# An antibody Fv against an HTH iclR-type domain-containing protein

The target is an HTH iclR-type domain-containing protein from Chloroflexota: MARKHRLQRLEKIYQAVVDHPGEHPGRLAQLLGEPRSQITRTLPALEEHGYLLSEDEKGRLWPFEKKSR

The starting Fv, with heavy (HC) and light (LC) chains each numbered sequentially: VH: QVQLQQSDAELVKPGASVKISCKASGYEDRIIFIHWVKQKPEQGLEWIGYIGLLLGTTKYNEKFKGKATLTADKSSSTAYMQLNSLTSEDSAVYFCKMFMTPYWGQGTTLTVSS VL: DIVMTQSQKFMSTSLGNRVSVTCKASQNVHFLVAWFQQKPGQSPKTLIYSGSKRTSGVPDRFTGSGSGTDFTLTINNVQSEDLAEYFCQQLTSSPYTFGGGTKLEIK

Here is the predicted structure of the unmutated complex.
């Protein structure tokens, strides 16, 4: 239950970035009805699950292929 | 690596429906969105919509609402696109692809002929 | 809908030359443009994503540049295998529209 709920949240957040590229976490939180902290705390888990995101120097989120190491 | 394998070419009559599949493999436990694209020789490429394999969440190009229905089977990692009320304008090659990554399916040719 | 315009439908060049394929968006798409190469009878191949990033295995003679509304795919030192059609696509706002394509011919 907790893992499935967490994965569903990851997909929702990723979808929001895809649908609203270049938005700040606070705006995305507003769109999703979530606290801003839930967006920012979830970003590392998005990367771990292969969601293609990047953050620019102003903290804006973009859909983006995960960089190769 | 990741592969997207599409179902075989289809030859169908006007008014029929068809369901094209796109099976994803080689991505381990990643969560993916499958995008669908239509290509006609003279008219280029058109984005149809996407579907998320985990939640089944869809988004459609307004032009294709009512024409295309996107579904997914999470257990088999397969996305499906059903095209309804077929006409000659639906004759095209249809691709599945991942959004920002290099992975495209091989294409499925649909021929709608009376 | 955001219209992506590739003003040159056909371009002709010689081996070793530099070619620039252009794509103009009807409104700001930031840097979220991809470029595809398609050879006859094949699936498209992603060359460039996020405006300027090459996918793995794409030769460095392919470069993408631009942001906002004006984007360019530059092919340096054109080779015979570059005979193909080239498309841009904006990935900023659905529907994620494509340019009309530019067919590159090698004299």
């Amino acid at each position: 239950m907790a893992r499935k709920h967490r994965l569903q949240r990851l997909e929702k957040i990723y979808q929001a970035v895809v649908d609203h590229p270049g938005e700040h976490p606070g705006r995305l939180a507003q769109l999703l009805g979530e606290p801003r902290s839930q967006i920012t705390r979830t970003l590392p888990a998005l990367e771990e699950h292969g969601y293609l995101l990047s953050e620019d120097e102003k903290g804006r989120l973009w859909p983006f292929e995960k960089k190769s190491r | 690596q990741v592969q997207l394998q599409q179902s075989d070419a289809e030859l169908v009559k006007p008014g029929a429906s068809v369901k094209i599949s796109c099976k994803a493999s080689g991505y381990e436990d990643r969560i993916i969105f499958i995008h669908w694209v239509k290509q006609k020789p003279e008219q280029g490429l058109e984005w149809i919509g996407y579907i998320g394999l985990l939640l089944g969440t869809t988004k459609y190009n307004e032009k294709f609402k009512g024409k295309a229905t996107l579904t997914a089977d999470k257990s088999s990692s397969t996305a499906y696109m059903q095209l309804n009320s077929l006409t000659s304008e639906d004759s095209a090659v249809y691709f599945c692809k991942m959004f920002m990554t290099p992975y495209w399916g091989q294409g499925t040719t649909l021929t709608v002929s009376s | 809908d955001i219209v992506m315009t590739q003003s040159q439908k056909f371009m002709s060049t010689s081996l070793g030359n530099r070619v620039s394929v252009t794509c103009k968006a009807s409104q700001n798409v930031h840097f979220l443009v991809a470029w595809f190469q398609q050879k006859p009878g094949q699936s498209p191949k992603t060359l460039i994503y996020s405006g300027s990033k090459r996918t793995s295995g794409v030769p460095d003679r392919f470069t993408g540049s631009g942001s906002g509304t004006d984007f360019t795919l530059t092919i340096n030192n054109v080779q015979s295998e570059d005979l193909a059609e080239y498309f841009c696509q904006q990935l900023t706002s659905s529907p994620y529209t494509f340019g009309g394509g530019t067919k590159l011919e090698i004299k």

All structures and outcomes here are model predictions, not experimental measurements.

## The loops facing target L7, Y14 and W62

Step 1, HC L54S + LC F31P, ranks worse than the starting design, which remains the baseline, the best design so far. HC L54 originally rests on target L7, and LC F31 on target W62. The variant cannot be placed reliably, so lost hydrophobic packing is only a possible cause.

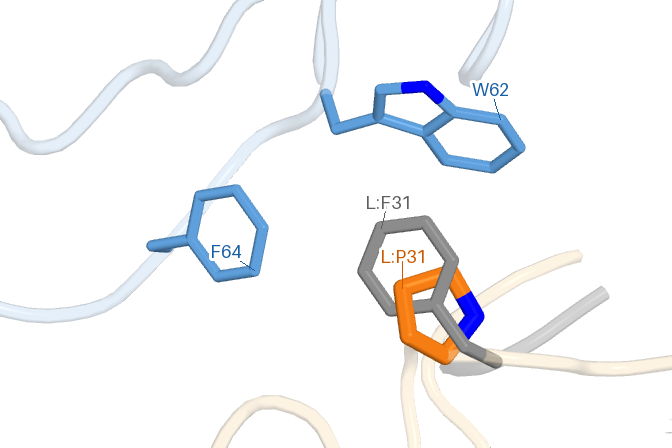
LC F31P near target W62 and F64, with the old side chain gray, the new one orange and target residues blue. The close-ups each come from a single predicted structure, whose polar contacts are dashed; only those that persist from model to model count as bonds in the text.

Step 2, HC F33L + LC T92Y, ranks better and becomes the baseline. In CDR-H1, leucine keeps target E11 and Y14 but releases Q15. In CDR-L3, tyrosine settles against target P21, which threonine only grazed. HC L54 also gains a backbone hydrogen bond to target E11. Either replacement could be responsible.

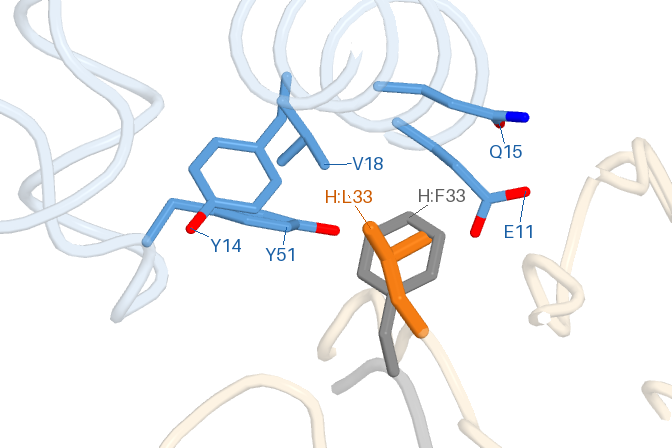
HC F33L beside target E11, Y14 and Q15.

Step 3 makes HC F99Q + HC M100Q, which ranks better and is carried forward. In CDR-H3, position 99 trades target V18 and F64 for Y14, while position 100 keeps target L52 and adds Y51. Glutamine, polar but long enough to pack, may suit these tyrosines.

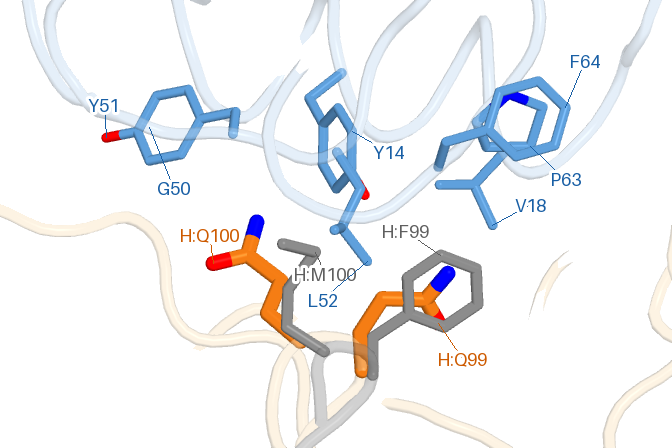
HC F99Q + HC M100Q among target Y14, V18, Y51, L52 and F64.

With HC L55F + LC L32F, step 4 ranks far worse. The HC leucine lies along target Q8, E11 and K12, and the LC leucine against target P21, W62 and F64. Rings may crowd either site, though no dependable pose emerges to show it.

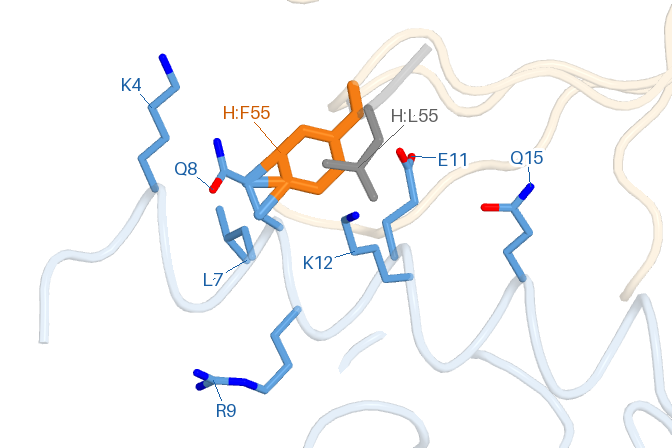
HC L55F by target Q8, E11 and K12.

## CDR-H1 and CDR-H2 along the target's helical surface

Step 5, HC I31Y + LC T55I, ranks worse. The tyrosine preserves packing and a backbone hydrogen bond with target Y51 but loses L10 and E11, suggesting that a compact side chain fits more closely. LC position 55 also gives up a glancing contact with target E65.

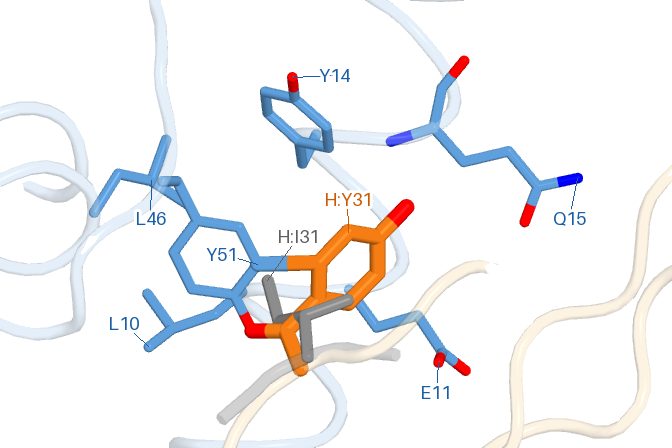
HC I31Y near target L10, E11 and Y51.

HC D29M + HC T101N ranks worse in step 6. Methionine lies against target R3 and L7 but cannot form the aspartate's salt bridge with R3. That lost charge pairing is a plausible cost, although HC position 101 also stops brushing target E65.

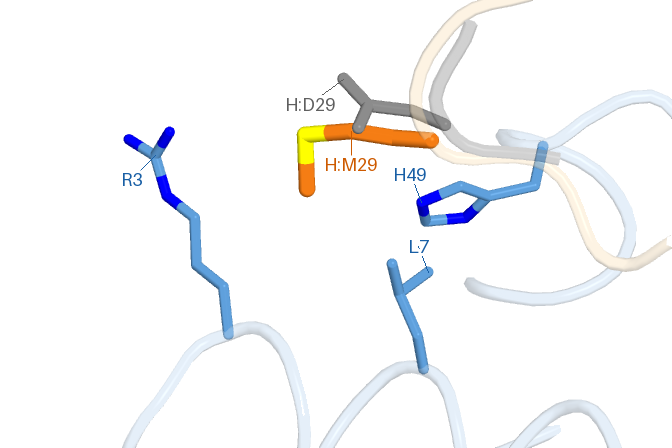
HC D29M with target R3, L7 and H49.

Step 7 tries HC Y50V alone and ranks far worse. This CDR-H2 tyrosine leans on target Q15 and hydrogen-bonds to target D19. Valine is shorter and has no hydroxyl, so it probably supplies neither interaction, and the variant's placement is uncertain.

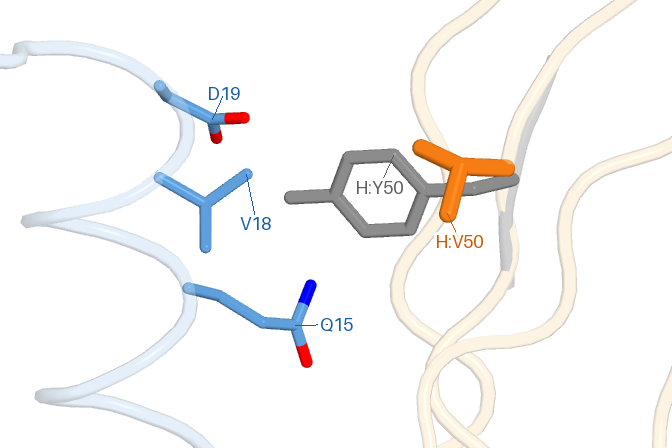
HC Y50V laid onto the earlier design's pose, with target Q15, V18 and D19.

In step 8, HC L54F + LC Y96G ranks far worse. Phenylalanine retains target L7 and the backbone hydrogen bond to E11, but no longer packs against E11. Glycine removes the LC tyrosine's hydrogen bond to the backbone of target V18, and HC Q100 leaves target Y51. The effects of these losses cannot be separated.

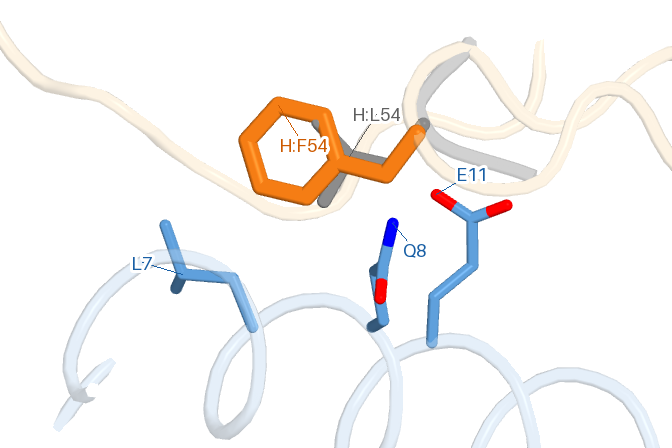
HC L54F beside target L7, Q8 and E11.

## The patches around target W62 and Y51

Step 9, LC L32Q, ranks worse. The CDR-L1 leucine spans target P21, W62 and F64, whereas glutamine reaches only W62. HC T57 also loses target Q15. The patch of nonpolar rings seems to prefer a hydrophobic partner.

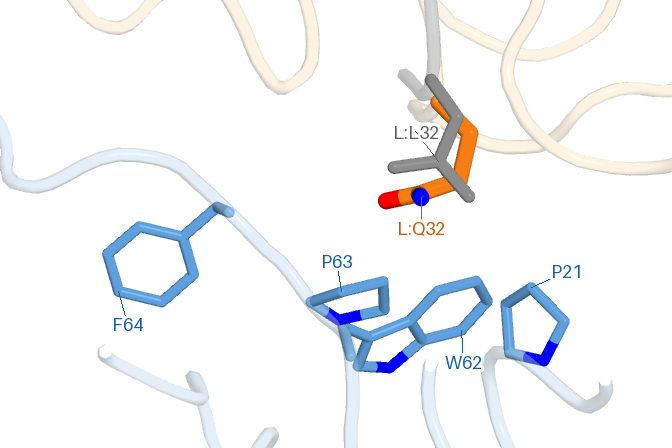
LC L32Q among target P21, W62 and F64.

HC L55P + LC L32Y, in step 10, ranks far worse and yields no trustworthy pose. Proline lacks an amide hydrogen and could disrupt the backbone hydrogen bond to target E11, while tyrosine may be too bulky beside target P21, W62 and F64. As in step 4, neither position is tested alone.

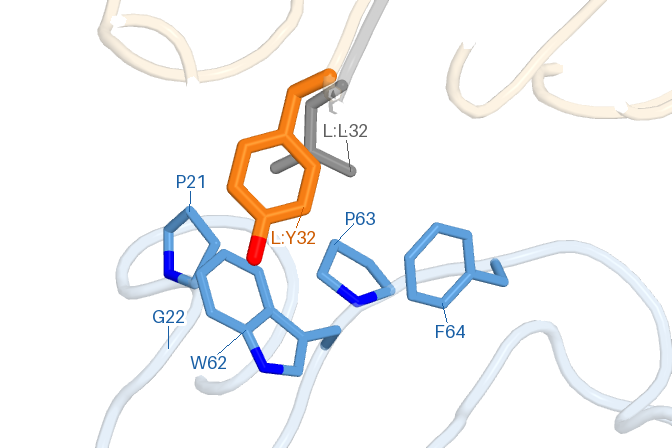
LC L32Y laid onto the earlier design's pose, with target P21, W62 and F64.

Step 11 brings HC I31R + LC Y92W and ranks far worse. Arginine puts a long, charged side chain where isoleucine meets target L10, E11 and Y51. Tryptophan enlarges a ring that in the baseline touches target P21 and W62. Crowding is plausible, but the modelled complex is too uncertain to tell.

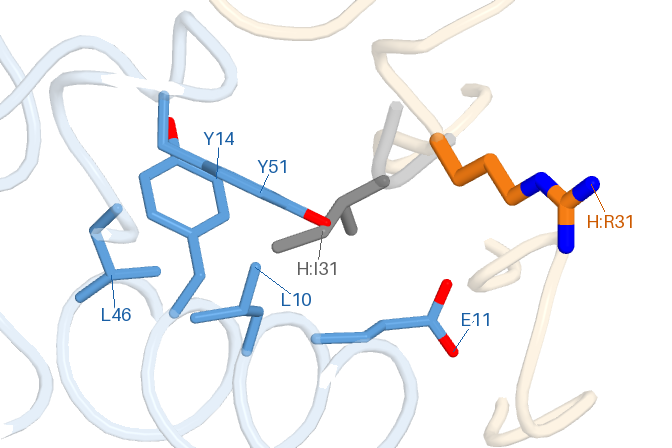
HC I31R near target L10, E11 and Y51.

In step 12, HC I31V ranks about level with the baseline, which keeps isoleucine. Valine holds target E11 and Y51, including the backbone hydrogen bond, and exchanges target L10 for L7. Either branched hydrophobic residue appears adequate.

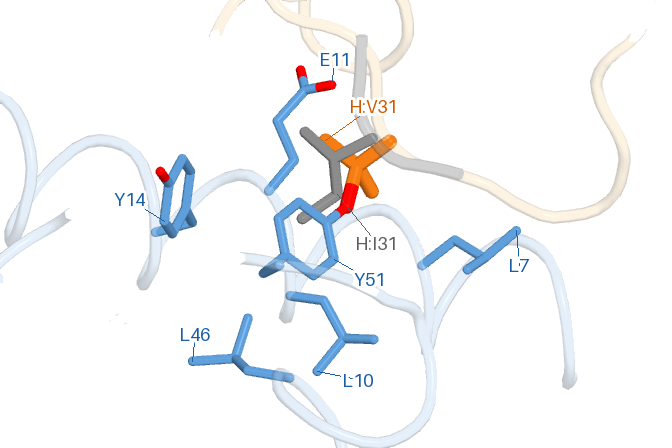
HC I31V with target L7, L10, E11 and Y51.

Step 13, LC F31I, ranks worse. Phenylalanine sits against target W62, but isoleucine meets F64 instead, and neighboring LC L32 trades target W62 for P63. An aromatic ring may help hold this loop on the tryptophan.

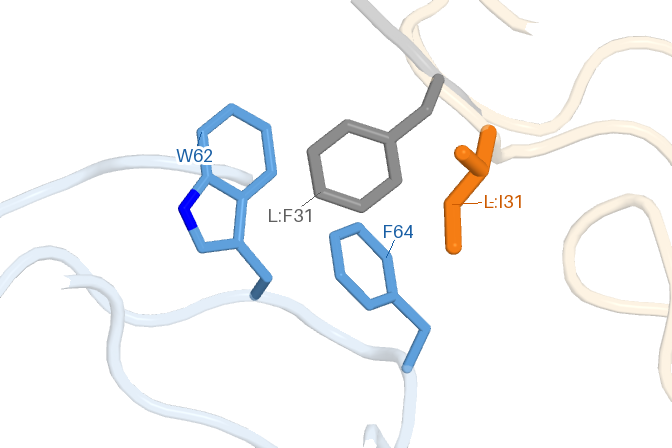
LC F31I beside target W62 and F64.

HC Q100Y + LC F31W ranks worse in step 14. The tryptophan still touches target W62, but CDR-H3 changes partners: position 100 moves from target Y51 and L52 to V18, P63 and F64, and HC Q99 loses target Y14. This shift may be the cost, though the larger LC ring could contribute.

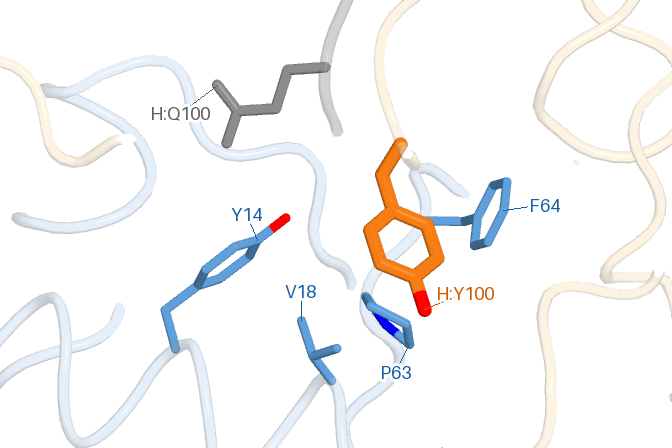
HC Q100Y with target Y14, V18, P63 and F64, the old binder laid onto the new pose.

## Around target E11, D19 and W62

Step 15, HC L55T + HC G56A, ranks about the same and is not kept. Threonine loses target K12 but retains Q8 and E11, adding a side-chain hydrogen bond to E11 beside the backbone one. Alanine, like glycine, only skims that glutamate. New backbone hydrogen bonds, from HC D29 to target H49 and HC L54 to target Q8, may help offset the lost packing.

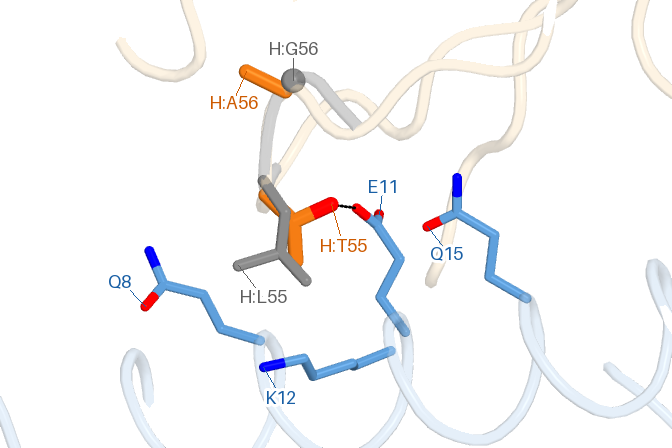
HC L55T + HC G56A along target Q8, E11 and K12.

With HC I31P + HC Y50G, step 16 ranks worse. Proline reproduces the isoleucine's contacts, while glycine abandons target Q15 and D19, making it the likelier cause. HC K59 forms a salt bridge with target D19, perhaps explaining why the drop is smaller than in step 7.

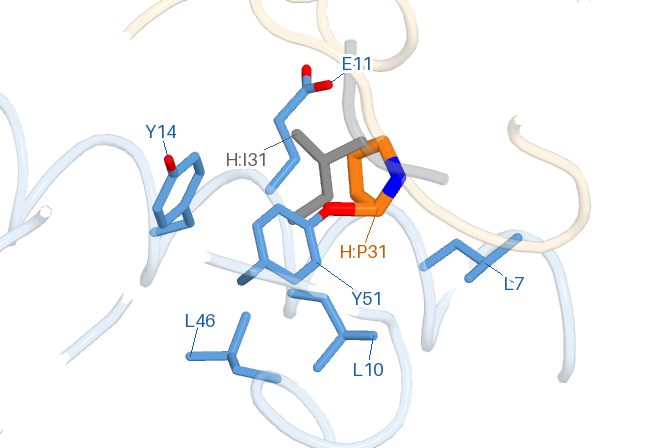
HC I31P near target L10, E11 and Y51.

Step 17, LC F31V, ranks worse. Valine loses target W62 and finds no lasting contact in its place. Together with step 13, this suggests that hydrophobicity is insufficient here without the reach or flat face of a ring.

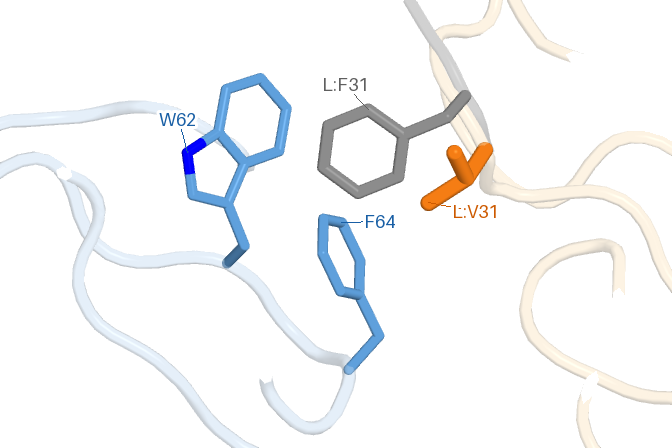
LC F31V by target W62 and F64.

In step 18, HC L53V ranks better and becomes the baseline. Both residues make a backbone hydrogen bond from CDR-H2 to target E11, so the contacts do not explain the gain.

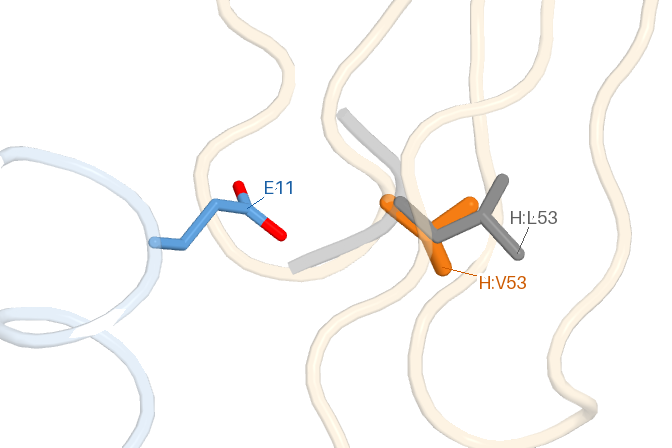
HC L53V beside target E11.

## The whole interface

The best design carries HC F33L + HC L53V + HC F99Q + HC M100Q + LC T92Y. It ranks far better than the start, and its interface is predicted with moderate confidence.

Its sequence: VH: QVQLQQSDAELVKPGASVKISCKASGYEDRIILIHWVKQKPEQGLEWIGYIGVLLGTTKYNEKFKGKATLTADKSSSTAYMQLNSLTSEDSAVYFCKMQQTPYWGQGTTLTVSS VL: DIVMTQSQKFMSTSLGNRVSVTCKASQNVHFLVAWFQQKPGQSPKTLIYSGSKRTSGVPDRFTGSGSGTDFTLTINNVQSEDLAEYFCQQLYSSPYTFGGGTKLEIK

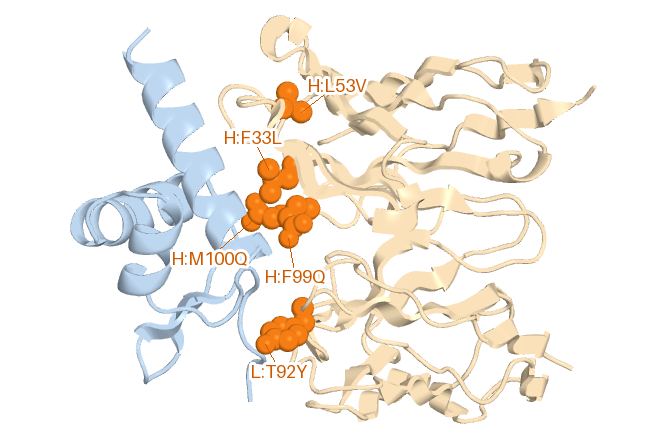
The final complex, with the target pale blue, the binder pale orange and side chains that differ from the start as orange spheres.

On the target's helical surface, the predictions favor tyrosine at HC 50 for target Q15 and D19, compact isoleucine or valine at HC 31 beside target Y51, and a backbone at HC 53–55 that hydrogen-bonds to target E11, with valine preferred over leucine at HC 53. Around target W62, they favor phenylalanine at LC 31 and leucine at LC 32.

Paired replacements give more tentative support to aspartate at HC 29 for target R3, leucine at HC 33, glutamines at HC 99 and 100 near target Y14 and L52, and tyrosines at LC 92 and 96 for target P21 and the V18 backbone.

The predictions argue against shrinking HC 50, placing aliphatic residues at LC 31 and making LC 32 polar. On paired evidence only, they also discourage bulky residues at HC 31 or LC 32, serine or phenylalanine at HC 54, and phenylalanine or proline at HC 55.